A protein surface that mixes greasy side chains with charged ones poses a double problem: a binder must shield the nonpolar groups from water without leaving the nearby charges buried and unpaired. The site considered here is such a patch of helices and loops, on a segment of the uncharacterized 76.5 kDa protein in the phbC 3' region of Thiocystis violacea.

Target sequence: RILILEQDASHAKKIASLLATIGMETLVVDDPMKILARMQAFRPNLVLMDLYLPGATGSELTTIIRDHDDFYGIPILFLSQEADLDKQLAALKAGGDGFIKKPVSREALIAAVEYRM

Starting antibody Fv: VH: EVQLVESGGGLVQPGGSLRLSCTASGFTVSSNYMSWVRQAPGKGLEYIGYIYSGGSTAYASWANGRFTISKDNTKNTVDLQMNSLRAEDTAVYYCARDLWGYYYAFDIWGQGTLVTVSS VL: ALVMTQSPSSLSASVGDRVTITCQASQSISSYLAWYQQKPGKVPKLLIYAASTLQSGVPSRFSGSGYGTDFTLTISSLQPEDVATYYCQQSYSTPPEYTFGGGTKVEIK

Here is the predicted structure of the unmutated complex.
């Protein structure tokens, strides 16, 4: 069960379709403010998250998730175009478990997701 | 300077409708969560709902169906359409910006606009 | 629904006194708590977020503490300009289910 937060709706659909081909259930979250509600209802095993979302950053959402009594332990994998190493490291320090720089191959994305589940 | 200014309050009869407007300056409504909160005279604060950059909205259960939040990115405004008004809707109505990195706290508030529902 | 209960509903204290206001959540809200000050005839002002973090520009005599269900706002030395009603707010619930406490009115003796 994979929760997806991606600023580009077309890309989010492509990721969801790819993960569905290997039997994973996905939910795309279009409003970052609803992330906790979606996590309560969907109960994900992993969160796949962009660093840059409308009105929020993935680092901010990670901090919120890590401070939540029910969700603080759920793996968070960043998937973003961000190339600045300091910004990547800041995301991991906020509590992320890994960072994948876009673009990424189909196989590499699948492997990264499976490794963290 | 970051500022929010509400307008459109006034006297309205029970069952009536009223549209409030909130004008932002110093930042864009399209890039932020914008919320409405109300305060009845001499009472506490009550959350109404929000609008997000993609037009997504959510409302407190008591407000759902009667209140509608919308925005105009060209005017940099957020509106609150209130229908089927009742005496208990008499309050000062505030718009506020959600301070995202601060656990959804509101860092910028407008001055408020008074709505009086009376026959 | 998640209920926020503030105590006391009002208090009166002398300039220089230490003032303590409490807020209790009906279930754990972790650190998802903010405090607001509203002076008479004015709009609410954010004082503290994330239970204990002081907003920029807020005097250091204000502090917040707590985690889970029990939270405290402290004014270490009450000043005349601190006459206001203070509200807590939880943001742990799914938006739009935020709730505010009933408020604590602080006055000078």
């Amino acid at each position: 069960r994979i929760l997806i937060l991606e600023q580009d709706a077309s890309h989010a659909k492509k990721i969801a379709s790819l993960l569905a081909t290997i039997g994973m259930e996905t939910l795309v979250v279009d409003d970052p403010m609803k992330i906790l509600a979606r996590m309560q209802a969907f109960r994900p095993n992993l969160v796949l998250m962009d660093l840059y979302l409308p009105g929020a950053t993935g680092s901010e959402l990670t901090t919120i998730i890590r401070d939540h009594d029910d969700f603080y332990g759920i793996p968070i994998l960043f998937l973003s175009q961000e190339a600045d190493l300091d910004k990547q490291l800041a995301a991991l320090k906020a509590g992320g478990d890994g960072f994948i720089k876009k673009p990424v191959s189909r196989e590499a994305l699948i492997a990264a997701v499976e490794y963290r589940m | 300077e970051v500022q929010l200014v509400e307008s459109g309050g006034g006297l309205v009869q029970p069952g009536g409708s009223l549209r409030l407007s909130c004008t932002a300056s110093g930042f864009t409504v399209s890039s932020n969560y914008m919320s409405w909160v109300r305060q009845a005279p001499g009472k506490g604060l009550e959350y109404i709902g929000y609008i997000y950059s993609g037009g997504s909205t959510a409302y407190a259960s008591w407000a759902n169906g009667r209140f509608t939040i919308s925005k105009d990115n060209t005017k940099n405004t957020v509106d609150l359409q209130m229908n089927s008004l009742r005496a208990e809707d008499t309050a000062v109505y505030y718009c506020a910006r959600d301070l995202w990195g601060y656990y959804y706290a509101f860092d910028i508030w407008g001055q408020g606009t008074l709505v009086t529902v009376s026959s | 629904a998640l209920v926020m209960t503030q105590s006391p509903s009002s208090l009166s204290a002398s300039v220089g006194d230490r003032v303590t206001i409490t807020c209790q959540a009906s279930q754990s809200i972790s650190s998802y708590l903010a405090w607001y000050q509203q002076k008479p005839g004015k709009v609410p002002k954010l004082l503290i977020y994330a239970a204990s973090t002081l907003q920029s520009g807020v005097p250091s005599r204000f502090s917040g503490s707590g985690y889970g269900t029990d939270f405290t706002l402290t004014i270490s030395s009450l000043q005349p300009e601190d006459v206001a009603t203070y509200y807590c707010q939880q943001s742990y619930s799914t938006p739009p289910e935020y709730t505010f406490g009933g408020g604590t009115k602080v006055e000078i003796k």

All structures and binding outcomes here are computed predictions, and none comes from an assay. Binder residues carry H: for the heavy chain or L: for the light chain and are numbered sequentially along each chain, while target residues have no prefix. Each variant is made from the working design, the best so far. At first this is the starting Fv, which cannot be placed on the target with confidence.

## Variant 1

Could H:Y50N and H:Y52N give the binder a tighter hold on the target?

No, the predicted hold stays just as poor. Two aromatic rings in CDR-H2 become small amides, but neither version settles into a reliable pose, so there are no contacts to compare. The starting Fv remains the working design.

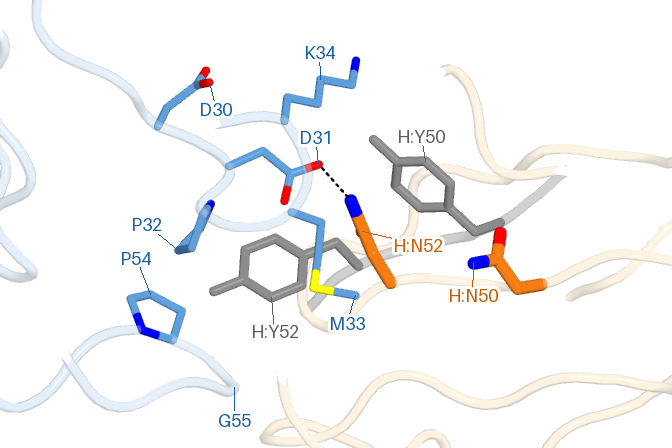
H:Y50N and H:Y52N are shown with old side chains in gray, new ones in orange, and target residues including Asp31, Met33 and Pro54 in blue. In every panel, a dashed line is a polar contact in that particular model; the text follows the consensus of the predictions, so the two can differ.

## Variant 2

How does the H:Y103W variant stack up against the working design on binding?

The two are predicted to be level, and equally poor. A larger ring at this CDR-H3 position leaves the binder's placement uncertain, and the substitution is dropped.

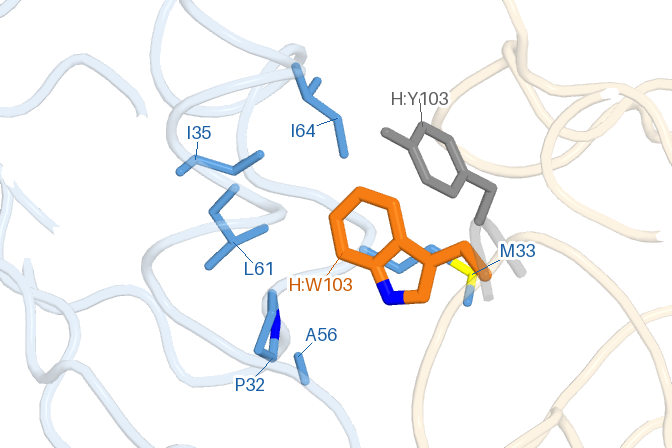
H:Y103W is shown with target residues including Pro32, Met33, Leu61 and Ile64.

## Variant 3

Should I expect H:Y103F with L:T94L to boost binding?

Yes, a large boost is predicted, and a credible pose now emerges. In CDR-L3, L:Leu94 brushes the target's Met33 and Leu36, while H:Phe103 makes no lasting contact. Replacing polar threonine with leucine plausibly suits those nonpolar neighbours, but removing the tyrosine hydroxyl could also affect CDR-H3, so neither substitution can take sole credit. Both are carried forward.

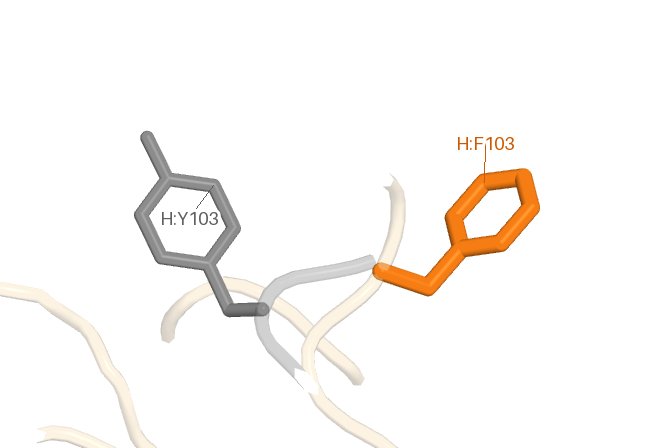
H:Y103F is shown with no target residue near enough to draw.

## Variant 4

Could H:G54R, H:A58Y, H:L99K, H:Y104R and L:L94M together tighten the hold?

Yes, the modelled hold is tighter. Where H:Tyr104 only grazes Glu60, H:Arg104 forms a salt bridge with it and rests against Met33. The flexible L:Met94 settles onto Met33, Leu36 and Ile64, a fuller fit than leucine's. In CDR-H2, H:Arg54 hydrogen-bonds to the Gln7 backbone, where glycine has no contact. H:Tyr58 loses alanine's faint touch on Lys34, and H:Lys99, like the leucine before it, has no stable partner on the target.

Elsewhere, the H:Gly101 backbone gains a hydrogen bond to Glu60, L:Pro96 takes over from L:Pro95 against Met33, and L:Tyr32 loses its hydrogen bond to Asp67. Charge pairing and better nonpolar packing are likely contributors, though no substitution is isolated. All five are kept.

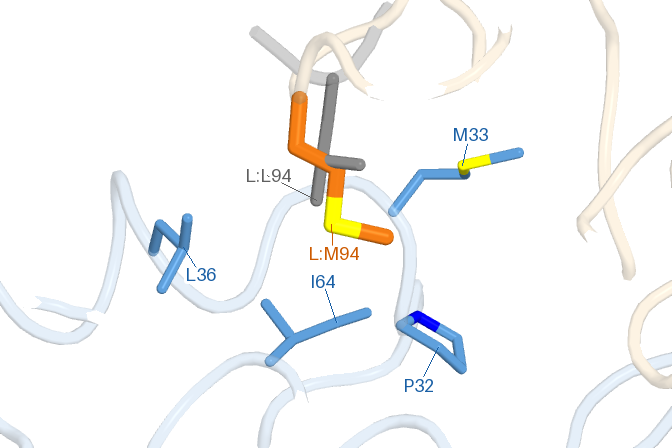
L:L94M is shown with the target's Pro32, Met33, Leu36 and Ile64.

## Variant 5

How does a variant with H:S30D, H:S53T, H:K99L and L:S30N compare with the working design?

It falls far behind in predicted binding and has no dependable pose. Of the replaced residues, only H:Ser53 in CDR-H2 reaches the target, lightly touching Pro54. Threonine's extra methyl group might crowd that spot, but such sparse contacts do not establish a cause. None is kept.

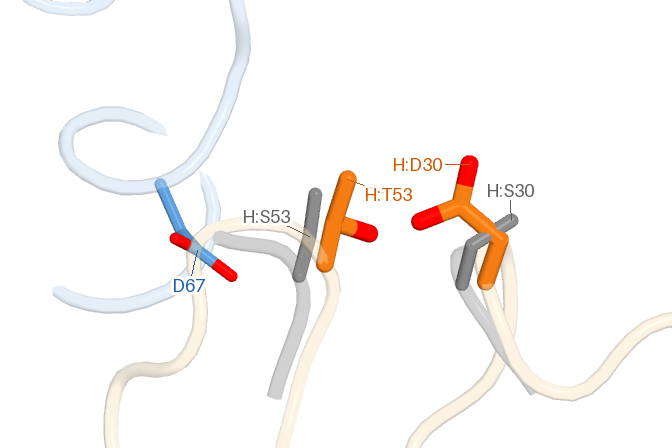
H:S53T and H:S30D are shown with the target's Asp67.

## Variant 6

Should I expect H:S53T, L:S30N and L:A34N to improve binding?

No, expect a steep decline, with the modelled pose again becoming uncertain. L:Ser30 and L:Ala34, both in CDR-L1, have no steady contacts to lose, whereas H:Ser53 lies at the edge of Pro54. This variant shares H:S53T and L:S30N with the previous one, so either could be responsible. The working design stands.

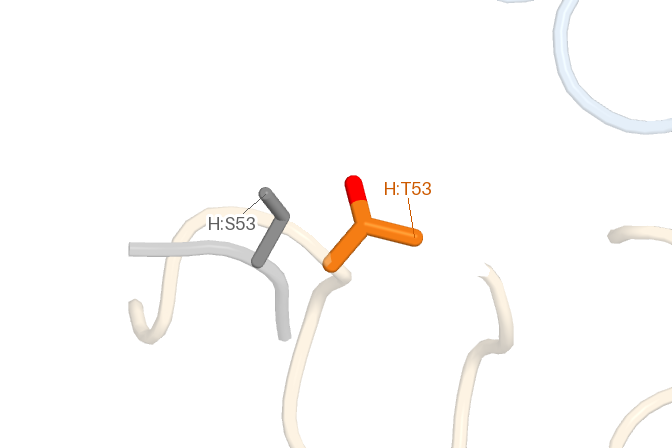
H:S53T is shown with no target residue within drawing range.

## Variant 7

Could H:S30D, H:S53T and H:K99L give the binder a firmer grip?

No, the predicted grip is far looser, and the binder cannot be placed reliably even with its light chain unchanged. H:S53T is common to this variant and the previous two. That suggests a branched side chain fits badly beside Pro54 or distorts CDR-H2, although it is not tested alone. These substitutions are discarded.

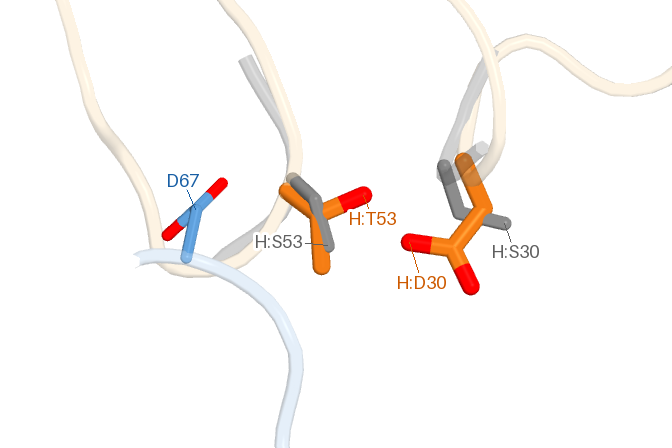
H:S30D and H:S53T appear with the target's Asp67.

## Variant 8

How does the H:S30D and L:E97M variant stack up against the working design?

It comes out slightly ahead in the prediction. In CDR-H1, H:Asp30 just reaches Pro54, which serine does not. Neither L:Glu97 nor L:Met97 holds a target contact, so any benefit from removing that CDR-L3 charge is presumably indirect. The contacts explain little of the gain, but the tolerance of H:S30D strengthens the case against H:S53T. Both new substitutions are carried forward.

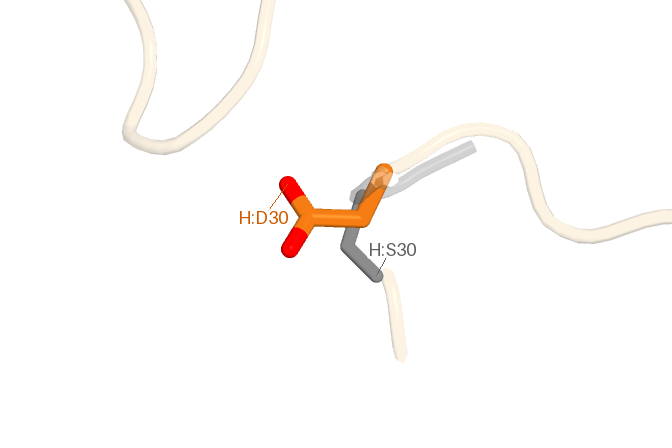
H:S30D is shown without any target residue close enough to draw.

## Variant 9

Should I expect a boost from H:Y52V, H:R104H, L:P96W and L:Y98V?

No, a large decline is predicted, with no trustworthy pose. In the working design, H:Tyr52 lies against Asp31, Pro32 and Pro54 and hydrogen-bonds to the Pro54 backbone. H:Arg104 and L:Pro96 press on Met33, which L:Tyr98 also grazes.

Valine has neither tyrosine's reach nor its hydroxyl, and the other substitutions reshape the surroundings of Met33, notably by putting a bulky indole in place of compact proline. Either disruption could account for the result, and the variant is set aside.

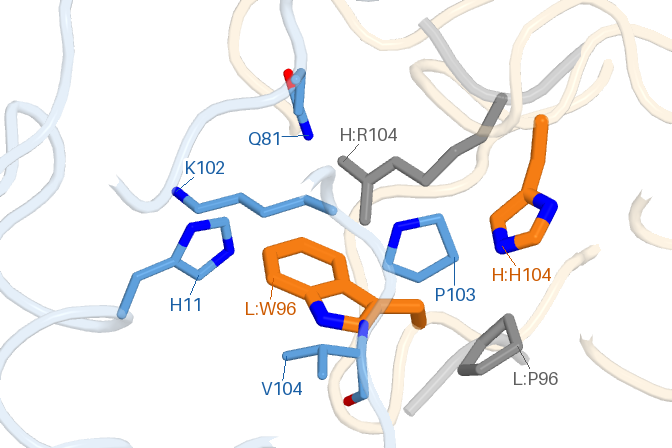
L:P96W and H:R104H are shown with target residues including His11, Gln81 and Lys102.

## Variant 10

Could H:Y52F, H:S56Y, L:Y92K, L:M94N and L:P96W strengthen the hold on the target?

No, the computed hold is much looser and the pose becomes unreliable. Phenylalanine keeps the ring of H:Tyr52 but cannot donate a side-chain hydrogen bond to Pro54. Little H:Ser56 hydrogen-bonds to Asp31 and Lys34, an arrangement tyrosine is probably too large to preserve.

In CDR-L3, polar asparagine replaces the methionine covering Met33, Leu36 and Ile64, lysine replaces a tyrosine that skims Asp67, and tryptophan again replaces the proline beside Met33. The blame cannot be apportioned, and nothing is retained.

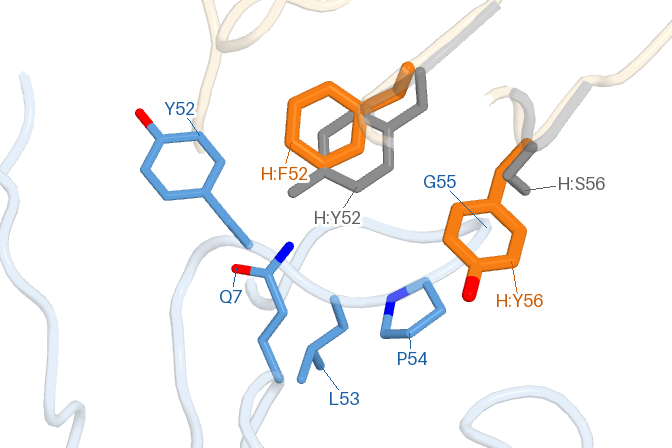
H:Y52F and H:S56Y are shown with target residues including Gln7, Leu53 and Pro54.

## Variant 11

How does a variant combining H:R54G, H:K99Y, H:F103K, L:S30N and L:A34N measure up to the working design?

It edges slightly ahead in predicted binding. L:Asn30 hydrogen-bonds to the Asp67 backbone, perhaps because its amide reaches farther than serine's hydroxyl. H:Tyr99 gains a light touch on Glu60, while H:Lys103 loses the one phenylalanine makes. H:Gly54 gives up arginine's marginal contacts, by now with Ala9 and Asp30, and L:Asn34 stays off the target as alanine does.

Nearby, H:Tyr102 replaces H:Trp100 against Glu60, L:Tyr32 comes to rest on Asp67, and L:Tyr92 meets His68. Broader contact around Asp67 and His68 may explain the small gain. All five substitutions are kept, and the tolerance of both asparagines here again points to H:S53T as the trouble in variant 6.

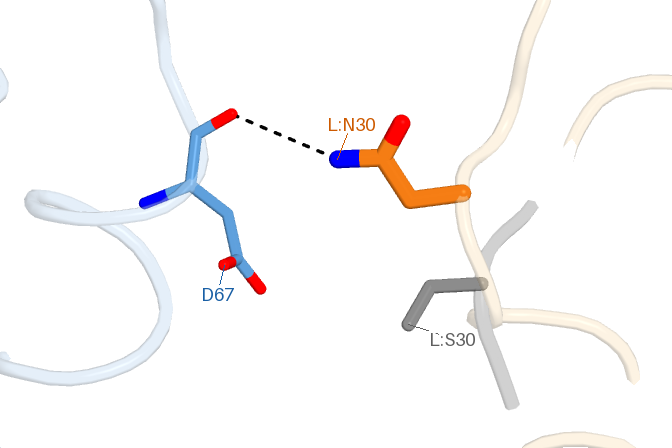
L:S30N is shown with the target's Asp67.

## Variant 12

Should I expect H:Y33H, H:S56R and H:W100R to boost binding?

No, expect a sharp fall, with no convincing modelled pose. H:Trp100 in CDR-H3 spreads across Pro32, Met33, Gly55, Ala56, Leu61 and Ile64, a nonpolar surface likely to suit a charged arginine poorly. H:Tyr33 in CDR-H1 lies against Asp31 and Met33, hydrogen-bonding to the former and to the backbone of the latter, and histidine may be too short to do the same.

Arginine in place of H:Ser56 could in principle pair with Asp31, but it also brings bulk and positive charge toward Lys34. Any of these changes could be harmful, and all are dropped.

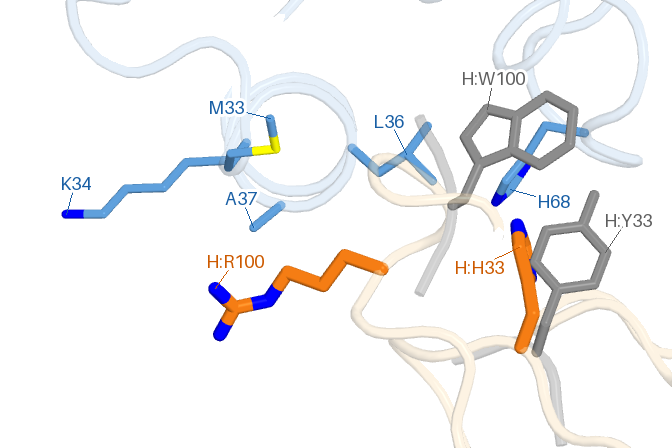
H:W100R and H:Y33H are shown with target residues including Met33, Lys34 and Leu36.

## Variant 13

Could H:G101H give the binder a tighter hold?

No, the predicted hold stays similar. Glycine at this CDR-H3 position skims Glu60 and Ile64, whereas histidine skims only Glu60. H:Arg104 regains contact with Met33 as L:Pro96 loses it, H:Tyr102 leaves Glu60, and L:Asn30 loses its bond to Asp67. The loop seems to accommodate the ring without net benefit, so glycine stays.

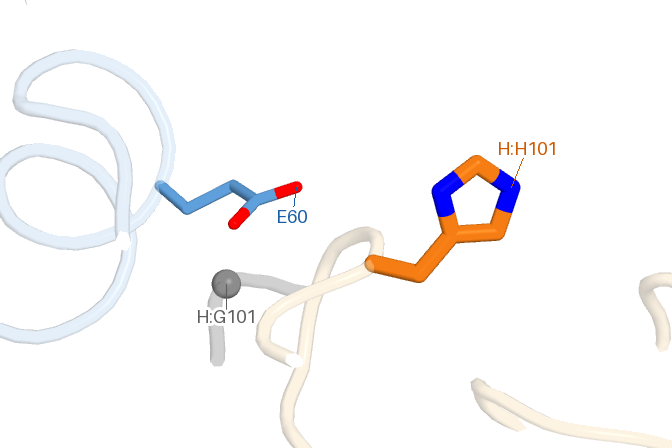
H:G101H is shown with the target's Glu60.

## Variant 14

How does the L:S31N and L:M97E variant stack up against the working design?

The prediction puts it roughly level. Neither position, in CDR-L1 and CDR-L3 respectively, engages the target before or after. Elsewhere, H:Lys103 gains a salt bridge with Glu60, H:Trp100 also meets Glu60, and H:Arg104 meets Met33. In exchange, H:Tyr102 leaves Glu60, L:Tyr32 leaves Ile64, and L:Asn30 loses its bond to Asp67. These shifts appear to cancel, and neither substitution is kept.

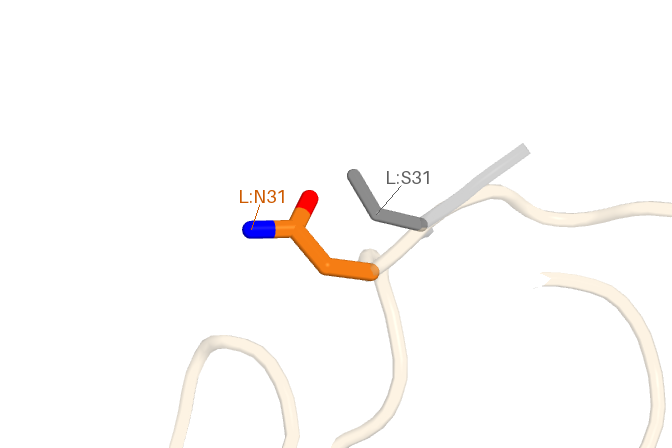
L:S31N is shown with no target residue near enough to include.

## What this target wants

The best design overall is variant 11, predicted to bind far better than the start, with moderate confidence in its modelled interface. Relative to the start, it carries H:S30D, H:A58Y, H:L99Y, H:Y103K, H:Y104R, L:S30N, L:A34N, L:T94M and L:E97M.

Final sequence: VH: EVQLVESGGGLVQPGGSLRLSCTASGFTVDSNYMSWVRQAPGKGLEYIGYIYSGGSTYYASWANGRFTISKDNTKNTVDLQMNSLRAEDTAVYYCARDYWGYKRAFDIWGQGTLVTVSS VL: ALVMTQSPSSLSASVGDRVTITCQASQSINSYLNWYQQKPGKVPKLLIYAASTLQSGVPSRFSGSGYGTDFTLTISSLQPEDVATYYCQQSYSMPPMYTFGGGTKVEIK

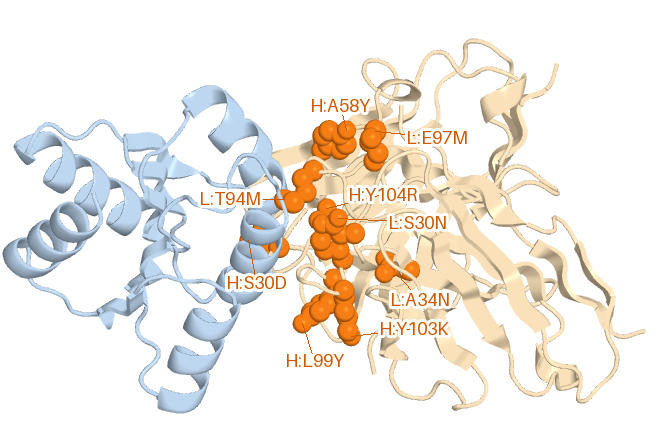
The whole final complex is shown with the target in pale blue, the binder in pale orange, and side chains that differ from the start as orange spheres.

The predictions favor nonpolar cover for the patch around Met33 and Ile64: a broad aromatic ring at H:Trp100, a flexible hydrophobic chain at L:Met94 and a compact residue at L:Pro96. H:Arg104 also lies against Ile64, without its earlier salt bridge.

Around that patch, they favor neutral hydrogen-bonding side chains. H:Tyr33, H:Tyr50 and H:Ser56 bond to Asp31, with the serine also reaching Lys34, and H:Tyr52 holds the Pro54 backbone. L:Asn30 and L:Tyr32 engage Asp67, while the rings of H:Tyr102 and L:Tyr92 rest on Glu60 and His68 respectively.

The predictions argue against branching at H:Ser53, bulk at H:Ser56 or L:Pro96, polar or charged replacements for L:Met94 and H:Trp100, and loss of the hydroxyls of H:Tyr33 and H:Tyr52. Each of these warnings is inferred from variants with several substitutions. Overall, the favored binder keeps the nonpolar centre covered and gives the surrounding charges well-placed hydrogen-bond partners.